Designing a minibinder against the acylphosphatase from Methylococcaceae

The target is an acylphosphatase from Methylococcaceae, a small enzyme of the family that hydrolyzes acyl phosphates; the chain used here may be one domain of a longer protein. The binder is a 77-residue helical minibinder. All structures and outcomes on this page are computed, and no experiment has tested any of them.

Target sequence: MNTIHIIVSGRVQGVYFRAHTKKQAIKQGITGFVSNKKDGSVEIVACANQQSLDSFVSWCNKGPLLAKVSNVLVNDHSITESFTQFEIR
Starting binder sequence: MSAAERLRESMGPDGDDYFELLDALENSPNPLDRRIAKSFREMFRRLEAVAKRLPDEEFRAFSDREHRRIERLFDEQ

Predicted structure:
């Protein structure tokens, strides 16, 4: 189990990105959260096995149909918080 | 709070869980609820049709206008 921090940039707010992210995360067995940042990006913390995380990051590069994703930045997440679900913050 | 009222509150940039609320409205015995659900899905299709081709500013304006049209349906209750 790994935890990653993802920043998604582009036209990604006001396009139901967070709701679609939660749906995708539940489908792929991912726990963590998604949040809108003040700079217009979307922040995601995702915890799962590496195969699930790789697939999830691939989805983030496309995003939902209303979104225009221009960049996905991924870093390993050192936070010790454990997650039991995926939530919108 | 009714499912319709919750959907109204979730339509902005802070919206969440709208998939479950929309399903609830579609299956409601209330005809207004079903009309709202249908209008929302039709709006979503119209937004998808233009999402990739409109400049972001024009897309945002179109989306705002479409969402306001649906908000007026909530006011008919």
């Amino acid at each position: 189990m790994n935890t990653i921090h993802i920043i998604v940039s582009g036209r990604v707010q006001g396009v139901y990105f967070r709701a679609h992210t939660k749906k995708q995360a539940i489908k792929q067995g991912i726990t963590g959260f998604v949040s809108n940042k003040k700079d217009g990006s979307v922040e995601i913390v995702a915890c799962a096995n590496q195969q699930s995380l790789d697939s999830f990051v691939s989805w983030c590069n496309k995003g939902p149909l209303l979104a225009k994703v221009s960049n996905v930045l991924v870093n390993d997440h050192s936070i010790t918080e454990s997650f039991t679900q995926f939530e919108i913050r | 709070m009714s499912a319709a009222e919750r959907l109204r509150e979730s339509m902005g940039p802070d919206g969440d869980d709208y998939f479950e609320l929309l399903d609830a409205l579609e299956n409601s015995p209330n005809p207004l609820d079903r009309r709202i659900a249908k209008s929302f899905r039709e709006m979503f299709r119209r937004l998808e049709a233009v999402a990739k081709r409109l400049p972001d500013e024009e897309f945002r304006a179109f989306s705002d206008r479409e969402h306001r049209r649906i908000e007026r349906l909530f006011d008919e209750q």

The site on the target combines a loop (Arg11 to Tyr16), the start of a helix (Phe17 to Lys23) and a second loop (Pro64 to Lys68). It is rich in positive charge, from Arg11, Arg18, Lys22, Lys23 and Lys68, but it also offers greasy surface at Tyr16, Ala19, Leu65 and Leu66. The starting binder meets it with an acidic loop around Asp14 and Asp17, then with helices 2, 3 and 4. Each trial below changes the incumbent, the best design so far.

Trial 1 tests Y18Q+A51F. The pair is predicted to be strongly damaging, and the incumbent stays. In the incumbent, the binder's Tyr18, on helix 2, lies against the target's Tyr16, Ala19 and His20. Ala51, on helix 3, touches Leu66 and makes a backbone hydrogen bond to Arg11. The variant has no reliable modelled placement, so its new contacts are unknown. A likely factor is size: phenylalanine is much bulkier than alanine at a close-fitting spot.

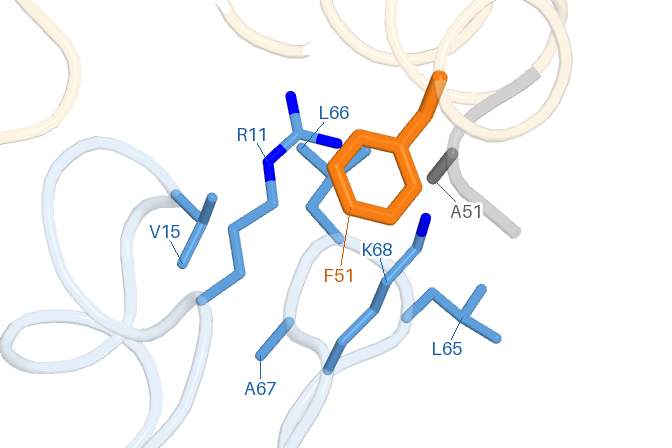
Close-up of A51F with the target's Arg11, Val15, Leu65, Leu66, Ala67 and Lys68; the old side chain is gray, the new one orange and the target's residues blue. Here and below, any dashes link polar atoms that lie close in one sampled model; some don't hold up in repeat predictions, and the text doesn't count them.

Trial 2 tests F40H+F44L. The variant is less likely to bind, by the model, and is not carried forward. Both positions are on helix 3. The binder's Phe40 rests on the target's Tyr16, while Phe44 reaches Tyr16, His20 and Leu66. With the changes, the model cannot place the binder with confidence. Histidine is more polar than phenylalanine, which may suit the contact with Tyr16 less well, but the pair cannot be separated.

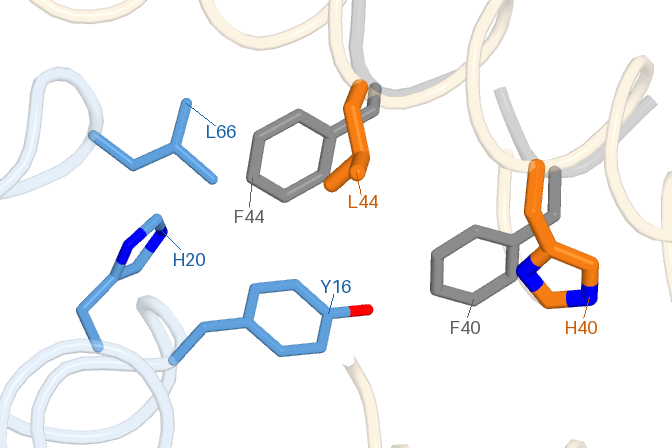
Close-up of F44L and F40H with the target's Tyr16, His20 and Leu66.

Trial 3 tests D16S+Y18K+F59M. Predicted binding is greatly reduced, and the incumbent stands. The binder's Asp16, in the loop before helix 2, only grazes the target's Ile88. Tyr18 covers Tyr16, Ala19 and His20, and Phe59, on helix 4, lies against Arg11 and Leu66. No trustworthy pose emerges for the variant. One plausible reason is charge: the set removes an acid and adds a lysine facing an already basic surface.

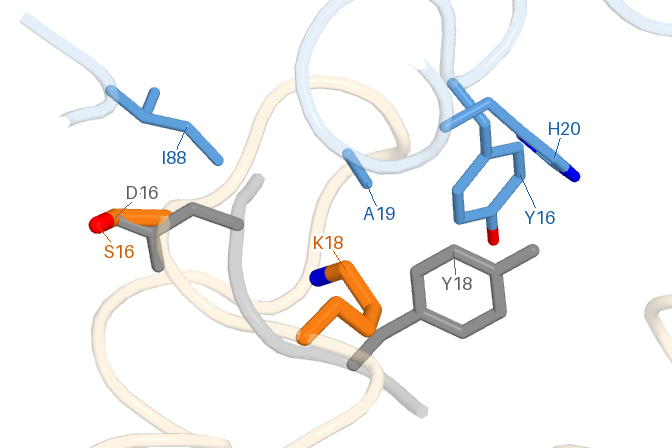
Close-up of Y18K and D16S with the target's Tyr16, Ala19, His20 and Ile88.

Trial 4 tests G12P+I70V. The pair is predicted to be advantageous and becomes the new incumbent. Neither the loop residue 12 nor residue 70, on helix 4, has a lasting contact with the target before or after. The only gain is nearby, where the binder's Asp14 now touches the target's Gly14. The contacts hardly explain the improvement; proline is more rigid than glycine and may steady the loop.

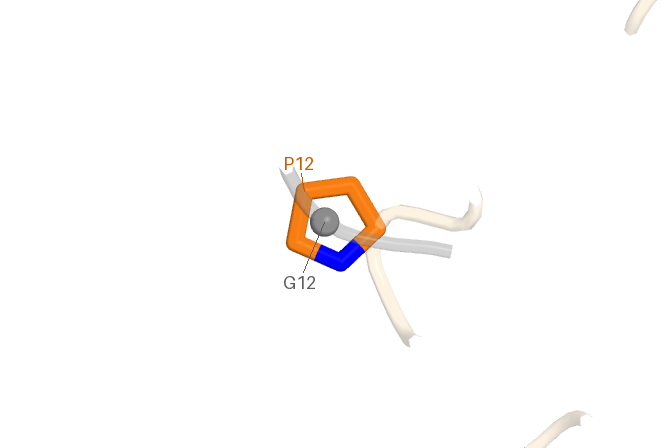
Close-up of G12P, with no target residue close enough to be drawn.

Trial 5 tests D56E+F59Y. The calculation disfavors the combination, so it is dropped. Both residues are on helix 4. The binder's Asp56 touches Arg11 and forms salt bridges with Arg11 and Lys68; Glu56 still touches Arg11 but loses both salt bridges. Tyr59 keeps Arg11 and loses Leu66. Elsewhere, Asp17 gains contact with Lys22 while Pro13 leaves Tyr16. Glutamate has the same charge as aspartate but is longer, and the lost salt bridges suggest that the extra length fits poorly here.

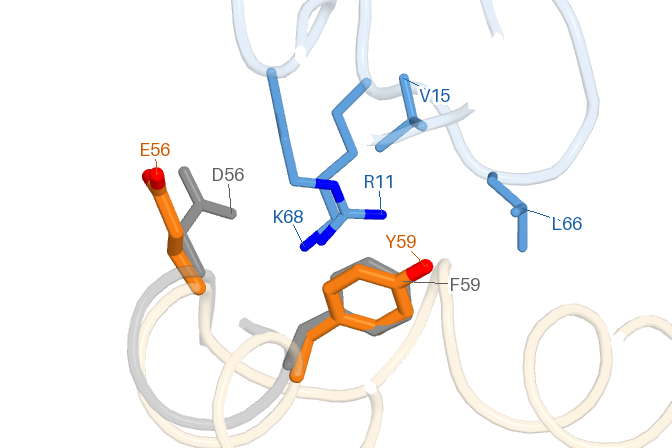
Close-up of F59Y and D56E with the target's Arg11, Val15, Leu66 and Lys68.

Trial 6 tests G15W+K52Q. The variant is much less likely to bind, by the model, and the incumbent is kept. The binder's Gly15, in the loop, comes just within reach of the target's Ala19. Lys52, near the end of helix 3, uses its side chain to hydrogen-bond the backbone of Ala67. The variant's placement is too uncertain to read. Tryptophan is the largest side chain and glycine has none, so crowding at position 15 is a reasonable suspicion.

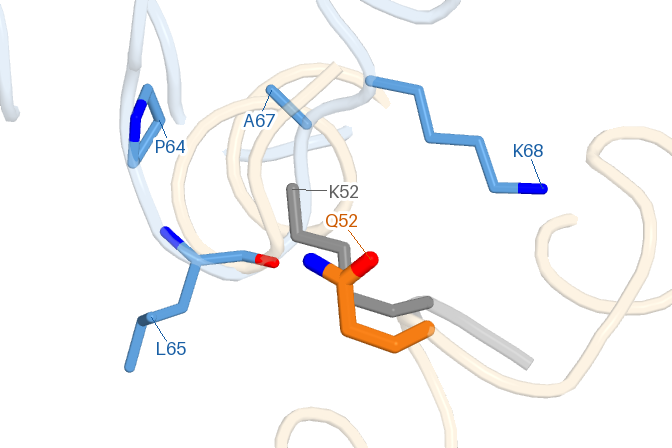
Close-up of K52Q, laid onto the earlier design's pose, with the target's Pro64, Leu65, Ala67 and Lys68.

Trial 7 tests P13N+F19Y+F59I. This set is expected to hurt badly and is not kept. In the incumbent, the binder's loop residue Pro13 touches Tyr16, Phe19 on helix 2 covers Ala19, His20 and Lys23, and Phe59 covers Arg11 and Leu66. The model finds no dependable arrangement for the variant. Isoleucine lacks the aromatic ring that lies against Arg11, which may contribute, though any of the three changes could be responsible.

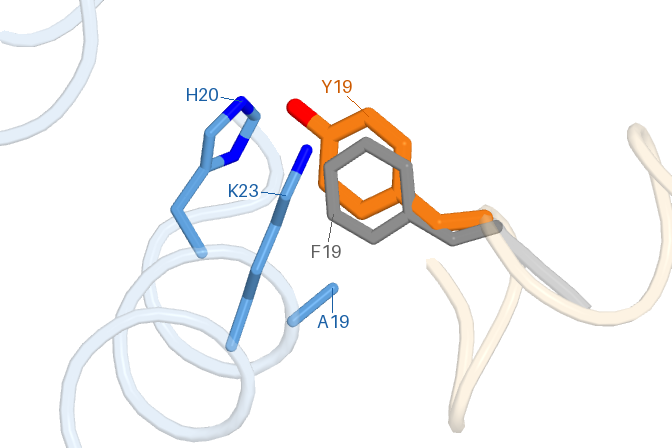
Close-up of F19Y with the target's Ala19, His20 and Lys23.

Trial 8 tests D56I+F59Y. Predicted binding falls sharply, and the incumbent remains. Asp56 again starts with its salt bridges to the target's Arg11 and Lys68, and Phe59 with its contacts to Arg11 and Leu66. The variant's pose is unreliable. Isoleucine carries no charge, so it cannot form either salt bridge, and that probably accounts for part of the loss.

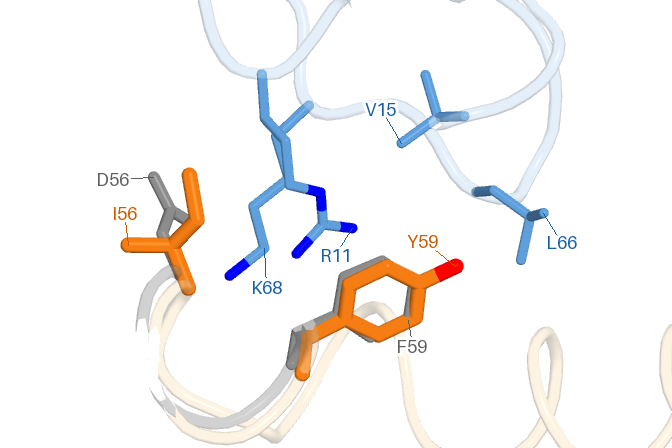
Close-up of F59Y and D56I with the target's Arg11, Val15, Leu66 and Lys68.

Trial 9 tests Y18F+E48R. The pair is predicted to be damaging, and the design goes no further. Phe18 keeps its contact with the target's Tyr16 but loses Ala19. On helix 3, Arg48 still touches Leu65 and Leu66, as Glu48 does. The wider interface shifts: Asp14 gives up its salt bridge with Arg18 for a side-chain hydrogen bond to the backbone of Phe17, Phe40 leaves Tyr16, and Phe44 leaves Leu66. Swapping an acid for a base on a binder that faces a basic site may weaken the overall attraction.

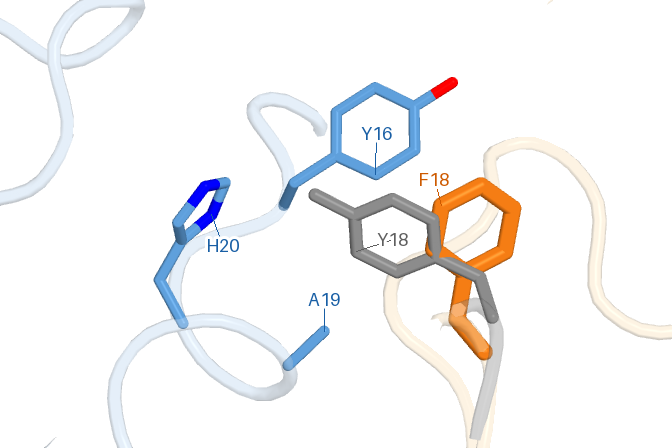
Close-up of Y18F with the target's Tyr16, Ala19 and His20.

Trial 10 tests P13K+E57A. The calculation favors the pair, which becomes the incumbent. Pro13 touches the target's Tyr16; Lys13 gives up that contact, and its backbone hydrogen-bonds Arg18. Residue 57, on helix 4, has no steady contact with the target either way. The new bond comes from the backbone, so the contacts show no direct role for the lysine side chain, and the cause of the gain remains open.

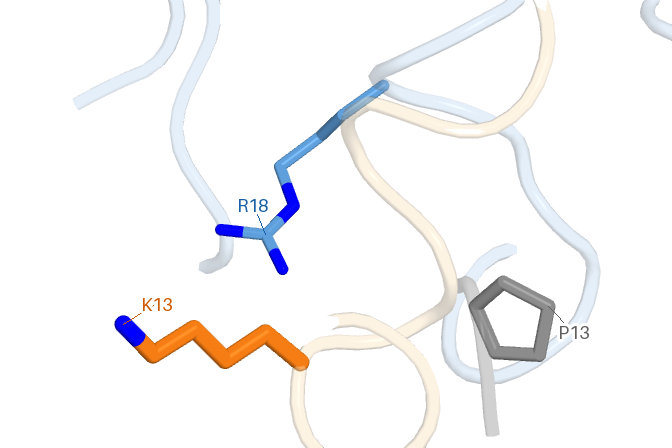
Close-up of P13K, with the old binder laid onto the new pose, and the target's Arg18.

Trial 11 tests D14E+G15L+K52Y. The variant is predicted to be far worse than the incumbent, which stays. The binder's Asp14 uses its side chain to hydrogen-bond the backbone of the target's Gly14, Val15 and Tyr16. Glu14 keeps Gly14 and Tyr16, swaps Val15 for Phe17, and also touches Tyr16. Leu15 has only the same marginal contacts as Gly15, with Tyr16 and Ala19. Tyr52 keeps the bond to Ala67 and adds contact with Lys68. However, Lys13 loses its backbone bond to Arg18, and Arg60 loses contact with Arg11. The larger side chains at 14 and 15 may disturb the loop.

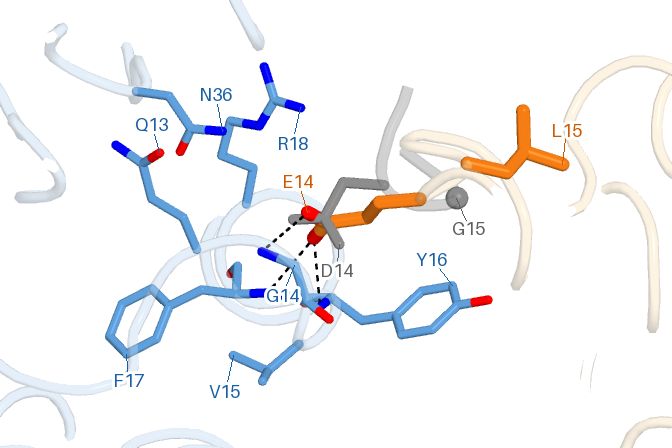
Close-up of D14E and G15L with the target's Gln13, Gly14, Val15, Tyr16, Phe17, Arg18 and Asn36.

Trial 12 tests F19T+D56S. The combination is expected to hurt greatly and is set aside. Phe19 covers the target's Ala19, His20 and Lys23, while Asp56 pairs with Arg11 and Lys68. No confident placement is available for the variant. Threonine offers much less surface than phenylalanine and serine has no charge, so both anchors are probably weakened.

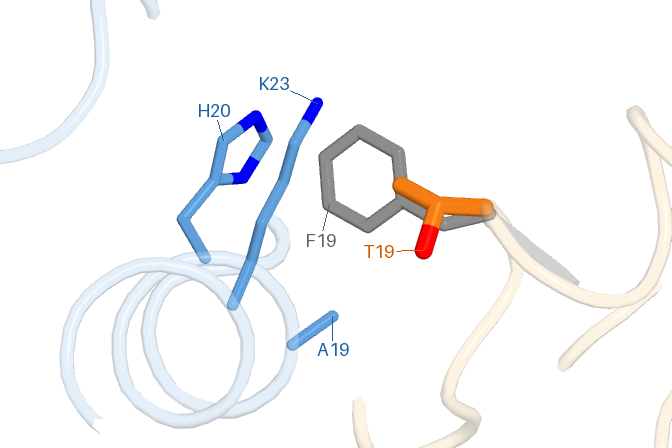
Close-up of F19T with the target's Ala19, His20 and Lys23.

Trial 13 tests D14S+Y18S. By the model, binding becomes far less likely, and the incumbent holds. Ser14 still touches the target's Gly14 but loses the side-chain hydrogen bonds to the loop backbone. Tyr18, which in this incumbent also hydrogen-bonds His20, gives way to a serine that just grazes Tyr16. Serine is small and uncharged, which fits the loss of contact at both positions.

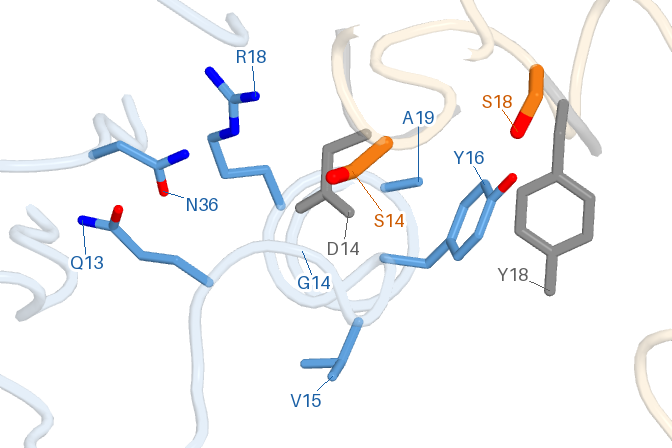
Close-up of D14S and Y18S with the target's Gln13, Gly14, Val15, Tyr16, Arg18, Ala19 and Asn36.

Trial 14 tests K52Y+F59Y+R60Q. Predicted binding is heavily reduced, and the incumbent is unchanged. Tyr52 keeps its bond to the backbone of Ala67, adds one to Leu65 and touches Lys68. Tyr59 keeps Arg11 but loses Leu66. Gln60 loses everything Arg60 provides: contact with Arg11 and a side-chain hydrogen bond to the backbone of Gln13. Asp17 gains contact and a salt bridge with Lys22, but Asp16 loses its salt bridge with Arg18 and its contact with Ile88, and Tyr18 loses its bond to His20. Glutamine is shorter than arginine, which may explain the loss at position 60.

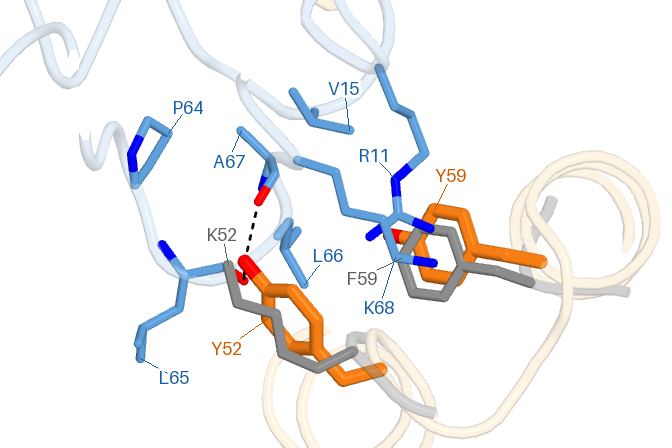
Close-up of K52Y and F59Y with the target's Arg11, Val15, Pro64, Leu65, Leu66, Ala67 and Lys68.

Trial 15 tests E48G+F59Y. Predicted binding is essentially unchanged, so the pair is tolerated but not carried forward. Gly48 has only a marginal hold on the target's Leu65 and Leu66, and Tyr59 keeps Arg11 while losing Leu66. The contacts alone would suggest a loss, and they do not show why none is predicted.

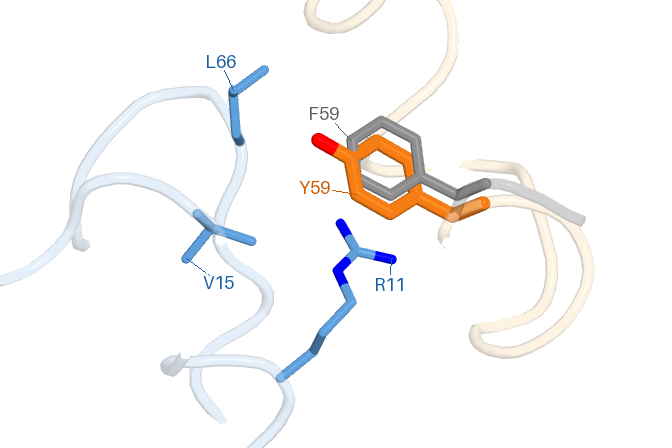
Close-up of F59Y with the target's Arg11, Val15 and Leu66.

Trial 16 tests K38R+F44M+R69K. The set is predicted to be advantageous and becomes the incumbent. Met44 keeps the target's Tyr16 and Leu66 but gives up His20. Residue 38, on helix 3, and residue 69, on helix 4, stay clear of the target, and both swaps preserve positive charge. In the loop, Asp14 gains contact with Tyr16 and a backbone hydrogen bond to Arg18, and Asp17 gains contact with Lys22, while Asp16 loses Arg18 and Ile88. Methionine is nonpolar like phenylalanine, which may be why the greasy contact survives.

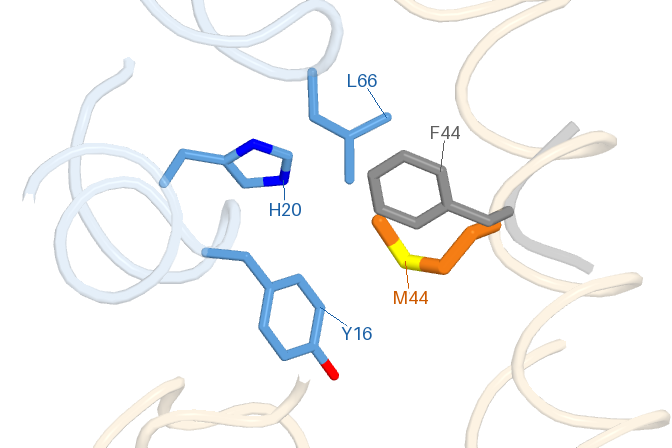
Close-up of F44M with the target's Tyr16, His20 and Leu66.

Trial 17 tests D17I+R60Q+H67W. The variant is strongly disfavored by the calculation, and the incumbent stays. Ile17 loses the salt bridge and contact with the target's Lys22, leaving faint touches on Ala19 and Ile88. Gln60 again loses Arg11 and the backbone of Gln13. On helix 4, His67 both touches and hydrogen-bonds Tyr16; Trp67 does neither. Met11 gains Tyr16, and Asp16 regains Arg18 and Ile88, but Asp14 loses its backbone bond to Arg18. Replacing a charged aspartate with a greasy isoleucine beside Lys22 is a plausible part of the cost.

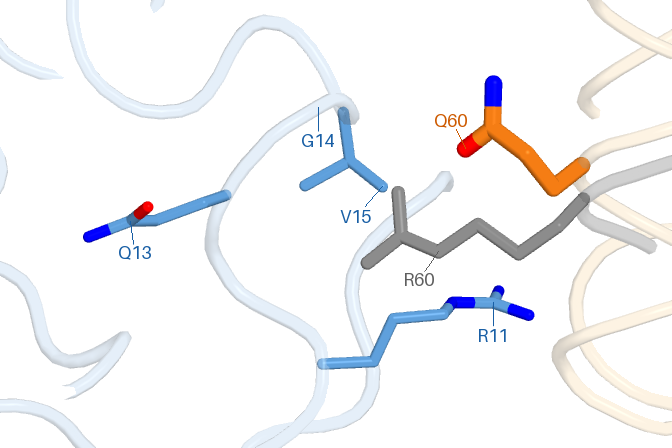
Close-up of R60Q with the target's Arg11, Gln13, Gly14 and Val15.

The best design is therefore the one from trial 16, which carries G12P, P13K, K38R, F44M, E57A, R69K and I70V. It is predicted to be far better than the starting design, with a confident modelled interface.

Final binder sequence: MSAAERLRESMPKDGDDYFELLDALENSPNPLDRRIARSFREMMRRLEAVAKRLPDAEFRAFSDREHRKVERLFDEQ

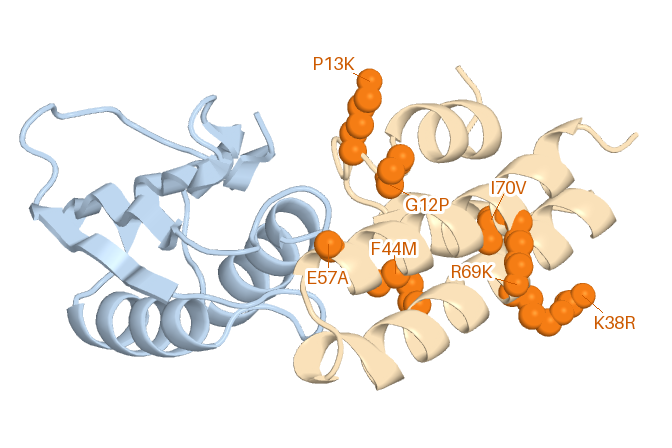
The whole final complex, with the target pale blue, the binder pale orange and the side chains that differ from the start shown as orange spheres.

What this target wants from a binder, as far as the predictions go, is acid where the site is basic and a nonpolar or aromatic surface where it is greasy. Every trial combines mutations, so these lessons describe patterns, not proven effects of single residues.

In the loop, the predictions favor aspartate at 14, to bond the target's loop backbone and pair with Arg18, and at 17, to pair with Lys22. Glutamate or serine at 14 and isoleucine at 17 appear only in losing sets. Glycine is the safer choice at 15, since both larger replacements do badly in company. Lysine at 13 and proline at 12 belong to favored pairs, though their own shares are unknown.

On helix 2, keep tyrosine at 18 and phenylalanine at 19; every replacement tried at either position is part of a loss. On helix 3, position 44 needs a nonpolar side chain, with methionine in a favored set and leucine in an unfavorable one. Lysine at 52 looks worth keeping, although tyrosine there retains the bond to Ala67. Position 48 seems more forgiving, since glycine there is part of a neutral pair.

On helix 4, aspartate at 56 is the clearest preference: its salt bridges reach Arg11 and Lys68, and even glutamate loses them in the model. Arginine at 60 and histidine at 67 also appear valuable. Phenylalanine suits 59; tyrosine is tolerated in one pairing, while methionine and isoleucine occur only in strongly losing sets. The main things to avoid are removing acids that face the basic patches, shrinking the aromatic residues on helix 2, and placing bulk where the loop runs close to the target.